# Substitutions in a Nanobody Directed at a Bacillales General Stress Protein

The starting design is a 116-residue nanobody that sits against two helical stretches and a neighbouring loop of a general stress protein from Bacillales. All structures and binding outcomes described here come from computation, not measurement.

Target sequence: MQQVTTEQEIEQAFVQHEKVFVFKNSTTCPISEAAFEELKAFDEANDTGIPVYYLHVQDSRSLSNWVADEWSIKHESPQALLLKEFDVVWSKSHYDIKKDSLLDAARA

Starting nanobody: EVQLVESGGGLVQPGRSLTLSCAASGFTGIINLMGWYRQAPGKQRELVAAIYKDLIYYADSVKGRFTISRDNAKNSIYLQMNSLRPEDTALYYCAARPAYSAEYYWGQGTQVTVSS

Folding the sequences together gives this model.
């Protein structure tokens, strides 16, 4: 999985891949730390080829806001999004972000 | 009234070419996503090609054969379809999504049939 800091990095990802995961991480939140560990476990188990990107909300506030605005989706942190063909087709937040829910979304 | 009007479909032999056109009208803001989707009988609709801002996407099944282009002055997109195969047979839809919107607008579709 790869950190992103710019809109262009996310835009390039979703025009190069049918599906991408985007994760909003809060670097000072225990809930977000736990969700980030679930994301890492998912990425290690991920056999779908779907790329995983993350941003740190506190370091990339404008990028985090752009993600919410571009797809008209309520901002949350931690938040995991699956983009498919230019749409957010799946989202989970907080304690709902689990390795198994990420694998289920990837394989749906 | 928002309208998307497709044209250029038809019946062609395998290996031949077609050009689809889609003209958009009635939008009051910037359209940052326009694309072509297709749906064959009994199958789910799938994205074929799209232009997002200045970026272009192609489905793997059409890469190297299809080319999408845009004329911003006319709010129009085109799909040049080369080396057509029977598997490309479908109803082709033009779609557009305005900037900062989750709402898509769809055309009525134009039929492409590739058969001997």
């Amino acid at each position: 999985m790869q950190q992103v800091t710019t809109e262009q990095e996310i835009e390039q990802a979703f025009v190069q891949h049918e599906k991408v995961f985007v994760f909003k991480n809060s670097t000072t939140c225990p809930i977000s730390e736990a969700a980030f560990e679930e994301l890492k476990a998912f990425d290690e188990a991920n056999d779908t080829g779907i790329p995983v990107y993350y941003l740190h909300v506190q370091d990339s506030r404008s990028l985090s806001n752009w993600v919410a605005d571009e797809w008209s989706i309520k901002h949350e942190s931690p938040q995991a999004l699956l983009l498919k063909e230019f749409d957010v087709v799946w989202s989970k937040s907080h304690y709902d972000i689990k390795k198994d829910s990420l694998l289920d979304a990837a394989r749906a | 009234e928002v309208q998307l009007v497709e044209s250029g479909g038809g019946l062609v032999q395998p290996g031949r070419s077609l050009t689809l056109s889609c003209a958009a009208s009635g939008f009051t803001g910037i359209i940052n996503l326009m694309g072509w989707y297709r749906q064959a009988p009994g199958k789910q609709r799938e994205l074929v090609a799209a232009i997002y801002k200045d970026l272009i996407y192609y489905a793997d099944s059409v890469k190297g054969r299809f080319t999408i282009s845009r004329d911003n002055a006319k709010n129009s997109i085109y799909l040049q379809m080369n080396s057509l195969r029977p598997e490309d047979t479908a109803l082709y839809y033009c779609a557009a999504r305005p900037a900062y919107s989750a709402e898509y607008y769809w055309g009525q579709g134009t039929q492409v049939t590739v058969s001997s």

Residues are numbered sequentially along each chain, not by an antibody scheme. The binder's Leu33, Leu47, Ala50, Tyr52 and Tyr57 gather around target Phe86. CDR2 also lies along the target helix bearing Glu11, Phe14 and Val15, while Asn32 in CDR1 hydrogen-bonds to target Glu70. CDR3 reaches target Asp69, Ser72 and Asp87. Each candidate derives from the best design so far, the incumbent, and is compared with it.

## 1. Alanine 102 to valine

Ala102, in CDR3, only grazes target Trp71 and Ser72. Put simply, valine is predicted to make the binder hold more tightly, and it is carried forward. Valine grazes the same residues, while binder Arg97 gains packing against target Phe86. These small differences do not clearly explain the gain.

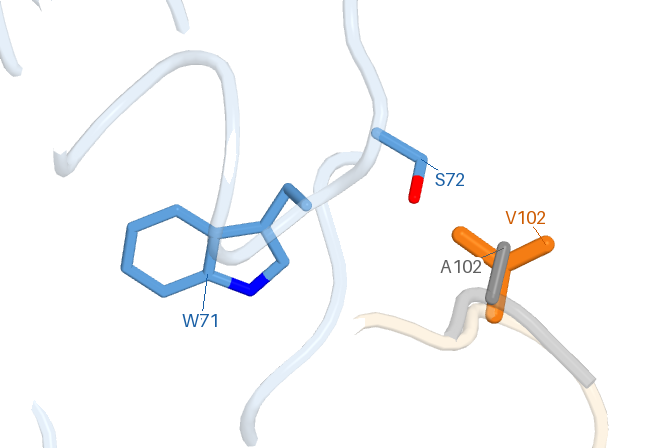
Alanine 102 to valine, with the old side chain gray, the new one orange, and target Trp71 and Ser72 blue. Dashes in these pictures mark polar contacts in a single prediction; the discussion ignores those that don't recur across predictions.

## 2. Tyrosine 52 to histidine and arginine 97 to phenylalanine

Tyr52 rests against target Glu11, Phe14, Glu70 and Phe86, hydrogen-bonding to Glu70. Arg97 bonds to the target's Phe86 backbone and forms a salt bridge with Asp87. Once both substitutions are introduced, predicted binding becomes far weaker, and the incumbent stays. No reliable pose emerges. Losing either set of interactions could be responsible.

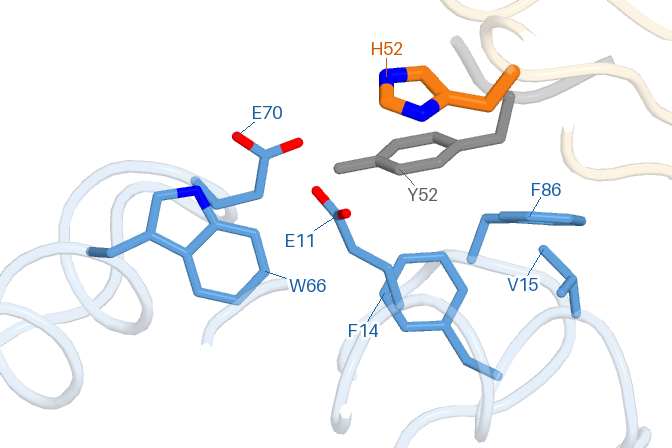
Tyrosine 52 to histidine, laid onto the earlier pose near target Glu11, Phe14, Glu70 and Phe86.

## 3. Tyrosine 52 to tryptophan and tyrosine 100 to arginine

Tyr52 spans both target helices, while Tyr100 lies against target Asp69 and bonds through its backbone to Ser72. The pair probably leaves the nanobody binding less tightly in the model, and is set aside. Trp52 adds target Trp71 but lacks the Glu70 hydrogen bond, and Arg100 merely brushes Ser72. Neither substitution can be blamed alone.

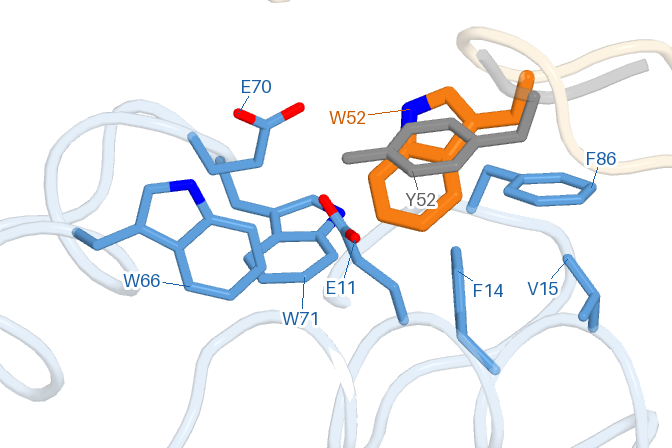
Tyrosine 52 to tryptophan among target Glu11, Phe14, Glu70, Trp71 and Phe86.

## 4. Serine 101 to methionine and tyrosine 104 to glutamine

Ser101 lightly touches target Glu70 and Ser72, and Tyr104 both packs against and hydrogen-bonds to target Asp87. Computed binding is likely on par with the incumbent, which is retained. Met101 grazes Ser72, Gln104 has no lasting contact, and some packing on target Phe14 and Phe86 disappears. The contacts do not explain why these losses are tolerated.

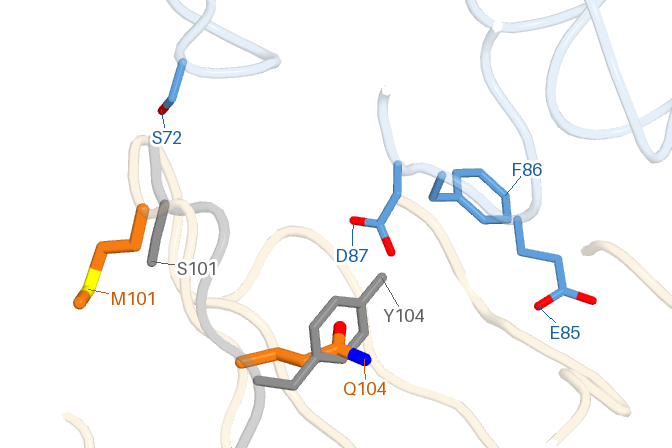
Tyrosine 104 to glutamine and serine 101 to methionine, with target Ser72, Phe86 and Asp87.

## 5. Proline 98 to tyrosine and alanine 99 to isoleucine

Neither original CDR3 residue keeps contact with the target. With these substitutions, predicted binding moves upward, and both enter the incumbent. The new side chains also stay clear, although binder Lys53 gains a salt bridge to target Glu70, and binder Ala50 and Arg97 lose packing on Phe86. An indirect effect on loop shape is plausible, from either substitution or both.

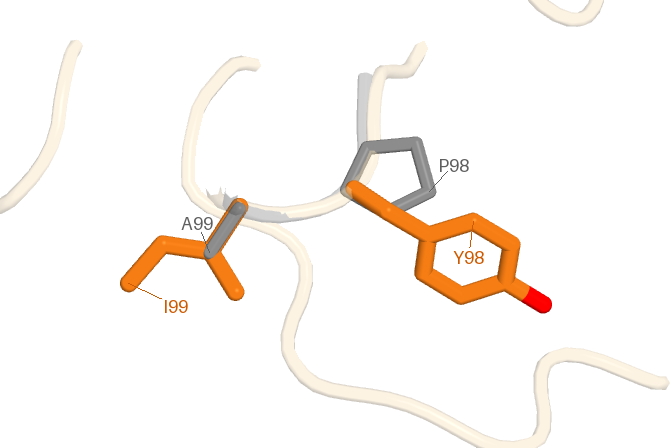
Alanine 99 to isoleucine and proline 98 to tyrosine, with no target residue near enough to draw.

## 6. Isoleucine 99 to glutamate and tyrosine 100 to arginine

Ile99 has no steady partner, whereas Tyr100 meets target Asp69 and Ser72. Relative to the incumbent, this candidate is expected to bind about the same, and it is not adopted. Glu99 remains free, and Arg100 gives up the Asp69 packing but keeps the Ser72 bond. That bond uses the binder's backbone, which may help accommodate a different side chain here.

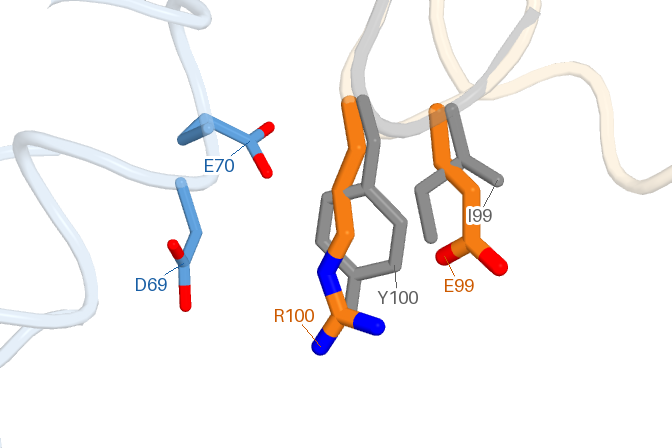
Tyrosine 100 to arginine and isoleucine 99 to glutamate beside target Asp69 and Glu70.

## 7. Lysine 53 to histidine and tyrosine 104 to phenylalanine

Lys53 forms salt bridges with target Glu11 and Glu70, and Tyr104 bonds to target Asp87. In short, the pair loosens the predicted grip and is dropped. His53 still touches Glu11 and hydrogen-bonds to Glu70, but Phe104 leaves Asp87, and binder Arg97 loses its salt bridge there. Removing the tyrosine hydroxyl may unsettle this polar cluster, though its effect is not isolated.

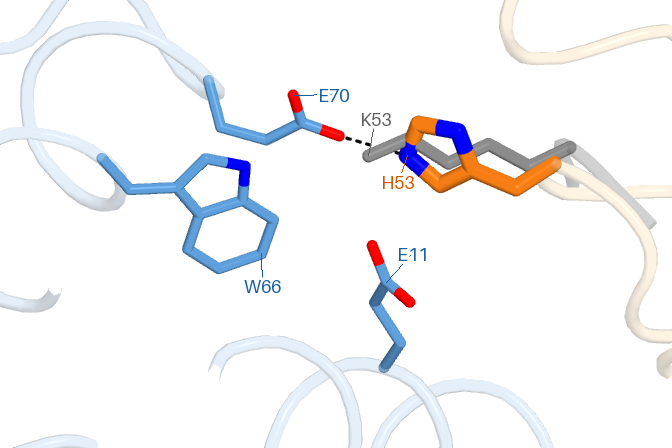
Lysine 53 to histidine near target Glu11, Trp66 and Glu70.

## 8. Arginine 97 to histidine and tyrosine 104 to lysine

Both original residues engage target Asp87, and Arg97 also holds the Phe86 backbone. With the substitutions in place, the nanobody becomes a weaker binder in the model, so the incumbent stands. Lys104 forms a salt bridge with Asp87, but His97 makes no persistent contact. Histidine may be too short and too weakly charged to replace arginine, and lysine may carry its own cost.

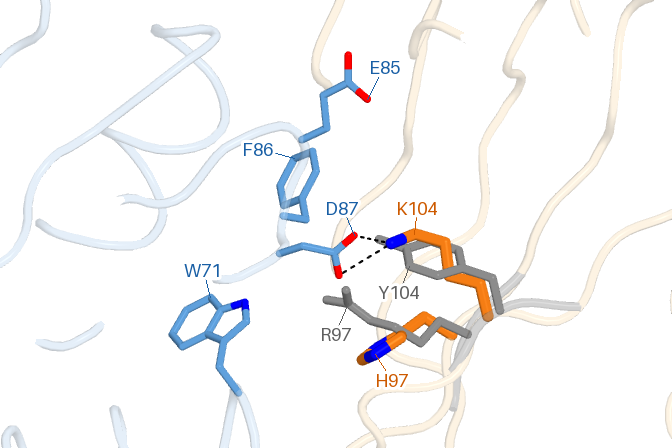
Tyrosine 104 to lysine and arginine 97 to histidine near target Phe86 and Asp87.

## 9. Lysine 53 to leucine

Lys53 pairs its charge with target Glu11 and Glu70. Leucine probably leaves predicted binding just as tight, and lysine is kept. Leu53 only skims Glu11, while binder Ala50 regains target Phe86. The salt bridges apparently contribute little net benefit, perhaps because water competes for these charges.

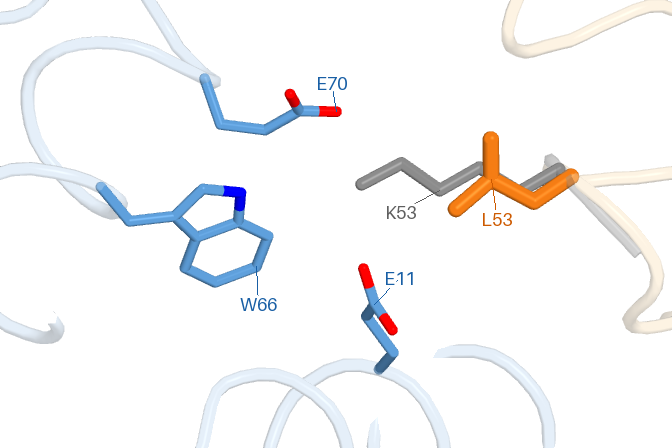
Lysine 53 to leucine near target Glu11, Trp66 and Glu70.

## 10. Leucine 55 to lysine and isoleucine 56 to tyrosine

In CDR2, Leu55 lies against target Glu11, Gln12 and Val15, and Ile56 just reaches Val15. The candidate is computed to bind far more loosely than the incumbent and is discarded. Its pose is too uncertain to assign contacts. Lysine may suit the nonpolar Val15 surface poorly, or the bulkier tyrosine may disturb the loop.

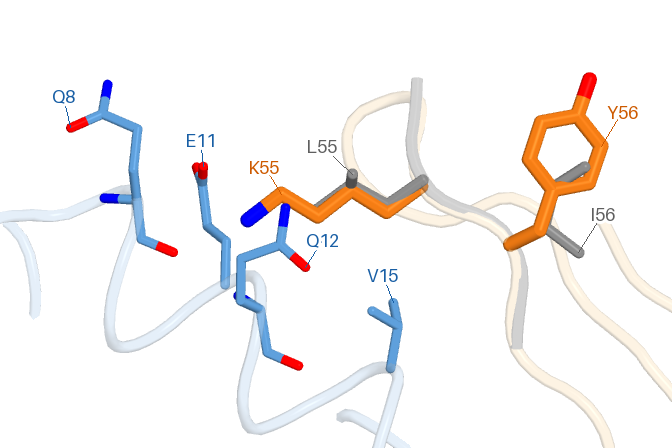
Leucine 55 to lysine and isoleucine 56 to tyrosine, laid onto the earlier pose beside target Glu11, Gln12 and Val15.

## 11. Tyrosine 57 to arginine

Tyr57, also in CDR2, packs against target Val15 and Phe86. With arginine, the direction of predicted binding is downward, and tyrosine stays. Arg57 keeps both partners, adds target Glu18 and bonds to the Val15 backbone, but binder Leu47, Leu55 and Val102 each lose some packing. An aromatic ring seems to seat this hydrophobic patch better than a flexible, charged chain.

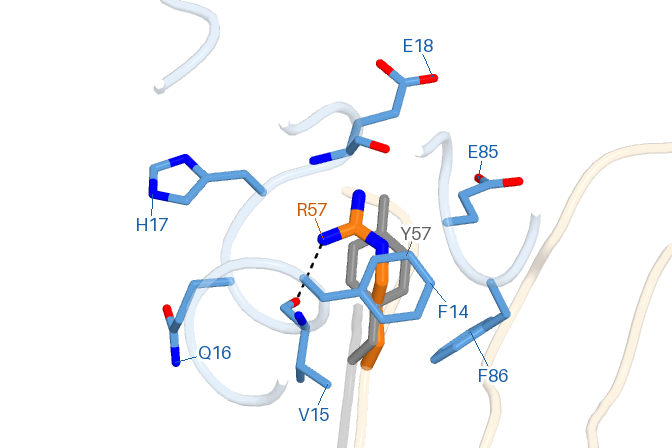
Tyrosine 57 to arginine among target Val15, Glu18, Glu85 and Phe86.

## 12. Tyrosine 100 to lysine

Tyr100 rests on target Asp69, with its backbone bonded to Ser72. Compared with the incumbent, the lysine candidate is expected to bind equally well, and it is not carried forward. Lys100 preserves both interactions, suggesting that its long chain can stand in for the ring in this setting.

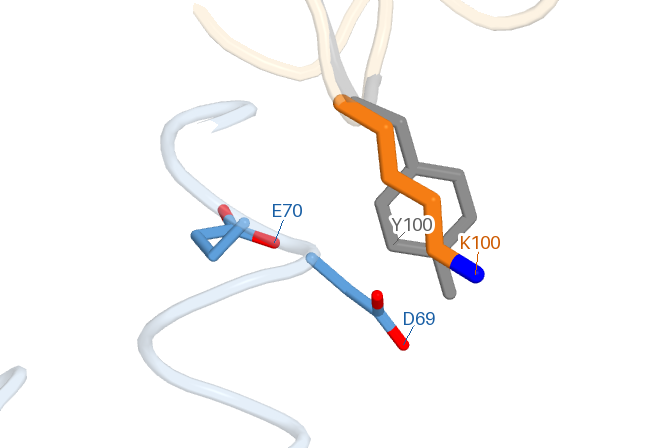
Tyrosine 100 to lysine beside target Asp69 and Glu70.

## 13. Tyrosine 52 to tryptophan and serine 101 to threonine

Tyr52 contacts target Glu11, Phe14 and Phe86 and bonds to Glu70, while Ser101 skims Glu70 and Ser72. Put simply, the pair tightens predicted binding, giving a new incumbent. Trp52 extends the packing to target Trp66, Glu70 and Trp71, while Thr101 stays peripheral. Binder Tyr57 gains a hydrogen bond to target Glu85, and Lys53 loses its Glu11 bridge.

The larger ring may fill this aromatic site more fully. However, tryptophan also appeared in the unfavourable candidate 3, so any benefit may depend on its companions, and threonine could contribute.

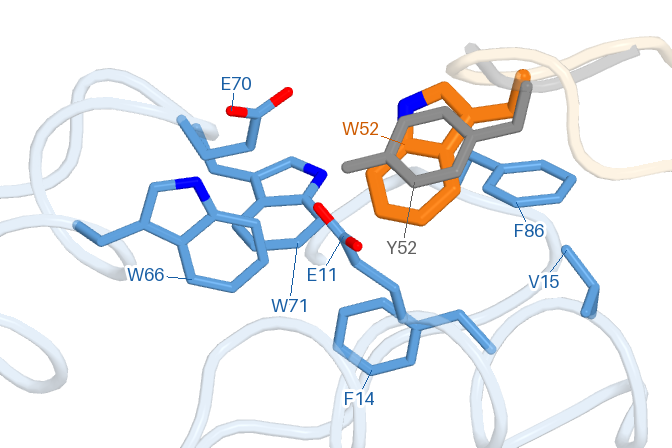
Tyrosine 52 to tryptophan among target Phe14, Trp66, Glu70, Trp71 and Phe86.

## 14. Tryptophan 52 to valine and tyrosine 57 to valine

Trp52 covers the target's aromatic cluster, and Tyr57 meets target Val15, Glu18, Glu85 and Phe86. Once both valines are introduced, modelled binding becomes far weaker, and the rings are retained. The candidate cannot be placed with confidence. Two small side chains presumably leave the centre of the interface underfilled, though their separate costs are unknown.

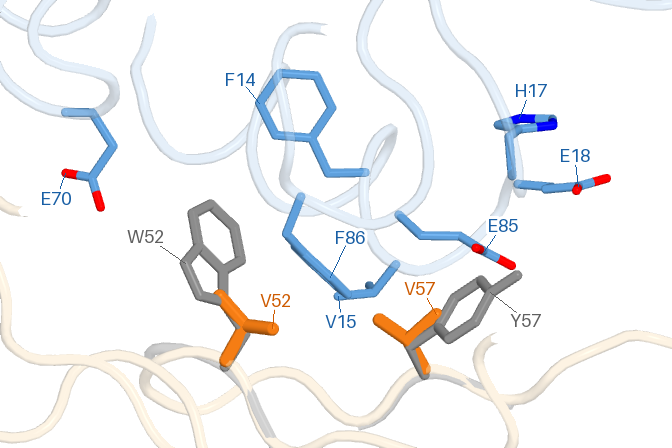
Tryptophan 52 to valine and tyrosine 57 to valine, laid onto the earlier pose near target Phe14, Val15 and Phe86.

## 15. Aspartate 54 to threonine

Asp54 sits in CDR2 without a stable target contact. Threonine probably leaves the nanobody binding more tightly in the model, and it joins the incumbent. Thr54 has no steady partner either, but binder Trp52 and Lys53 shift their contacts toward target Glu11, gaining a hydrogen bond and a salt bridge at the expense of contacts on the other helix. Removing a negative charge near this acidic surface may relieve repulsion.

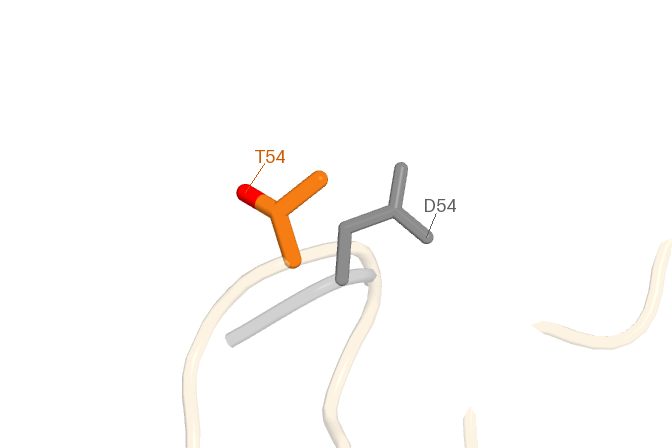
Aspartate 54 to threonine, with no target residue near enough to draw.

## 16. Isoleucine 99 to histidine and tyrosine 100 to lysine

Ile99 now grazes target Glu70, and Tyr100 lies across Asp69 and Glu70. Relative to the incumbent, the pair is predicted to bind far worse and is rejected. His99 still grazes Glu70, but Lys100 makes only a backbone bond to target Ser72, and binder Trp52 loses its Glu11 bond. Because lysine was tolerated in candidate 12, the cost may arise from histidine, the combination, or a greater reliance on tyrosine in this incumbent.

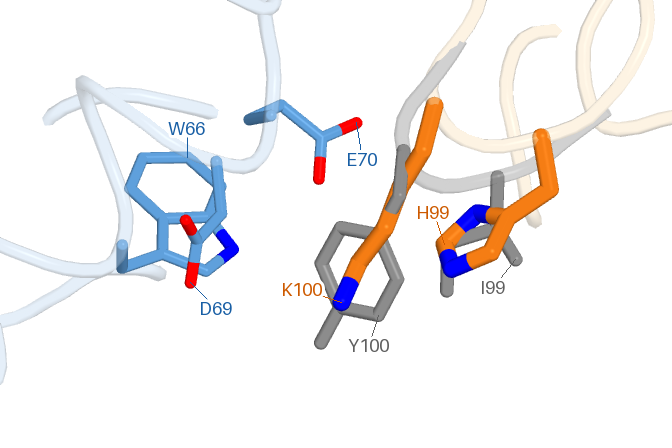
Tyrosine 100 to lysine and isoleucine 99 to histidine near target Trp66, Asp69 and Glu70.

## 17. Tyrosine 104 to lysine

Tyr104 offers target Asp87 both packing and a hydrogen bond. Lysine sends predicted binding downward, and the incumbent is unchanged. Lys104 forms a salt bridge with Asp87, while contacts shift elsewhere, including loss of the bond between binder Trp52 and target Glu11. Charge pairing appears insufficient, perhaps because binder Arg97 already supplies a positive partner for Asp87.

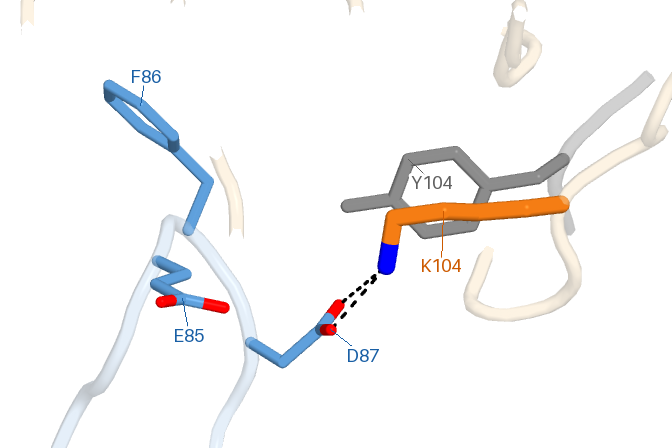
Tyrosine 104 to lysine beside target Glu85, Phe86 and Asp87.

## 18. Tyrosine 98 to leucine and tyrosine 100 to glycine

Tyr98 has no regular target partner, whereas Tyr100 covers target Asp69 and Glu70. Against the incumbent, this candidate is expected to bind far worse, and it is not kept. Neither new residue holds a contact, and binder Asn32 and Trp52 lose their hydrogen bonds to target Glu70 and Glu11, respectively. Glycine removes packing and may loosen CDR3, although leucine could also alter the loop.

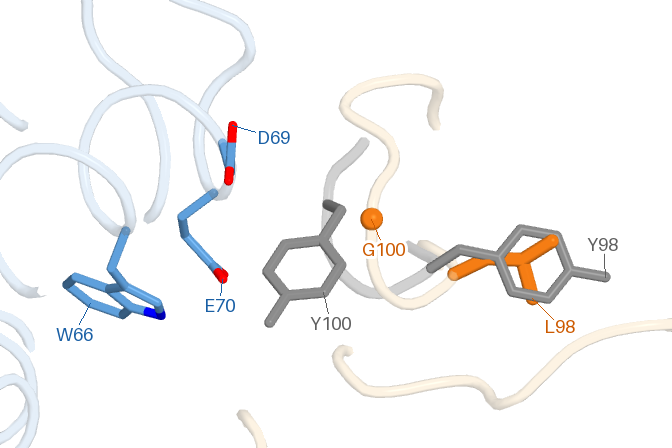
Tyrosine 100 to glycine and tyrosine 98 to leucine near target Trp66, Asp69 and Glu70.

## The final design and what the target favours

The best design is candidate 15, which has a confidently modelled interface and is predicted to bind far better than the start. Its substituted residues are Trp52, Thr54, Tyr98, Ile99, Thr101 and Val102.

Final nanobody: EVQLVESGGGLVQPGRSLTLSCAASGFTGIINLMGWYRQAPGKQRELVAAIWKTLIYYADSVKGRFTISRDNAKNSIYLQMNSLRPEDTALYYCAARYIYTVEYYWGQGTQVTVSS

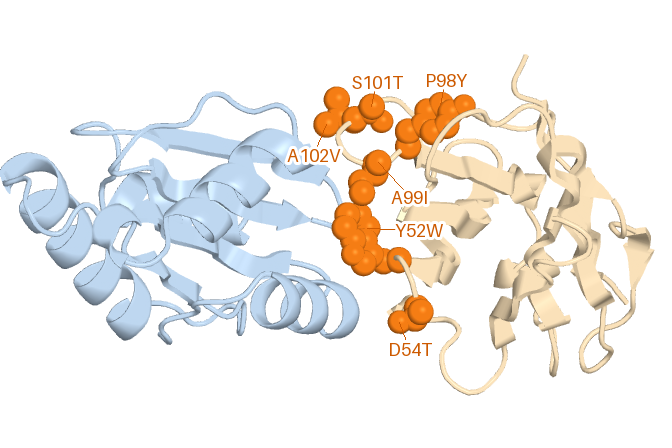
The final complex, with the target pale blue, the binder pale orange, and side chains that differ from the start as orange spheres.

The predictions favour a hydrophobic centre over target Phe14, Val15 and Phe86, built from large aromatic residues at binder positions 52 and 57 and flanked by Leu33, Leu47, Ala50 and Leu55. At the acidic rim, they favour binder Arg97 and Tyr104 against target Asp87, and Tyr100 across target Asp69 and Glu70. Residues with little direct contact also matter: neutral threonine at 54, valine at 102, and Tyr98 with Ile99 all improve computed binding.

The predictions argue against shrinking both central rings or placing arginine at 57 or lysine at 104. Replacing Arg97, charging position 55 and putting glycine at 100 also look risky, although each was tested only alongside another substitution. Binder position 53 tolerates leucine, and position 100 accepts long basic side chains only in some settings. Acidic as this surface is, the predictions reward well-seated packing more than added positive side chains.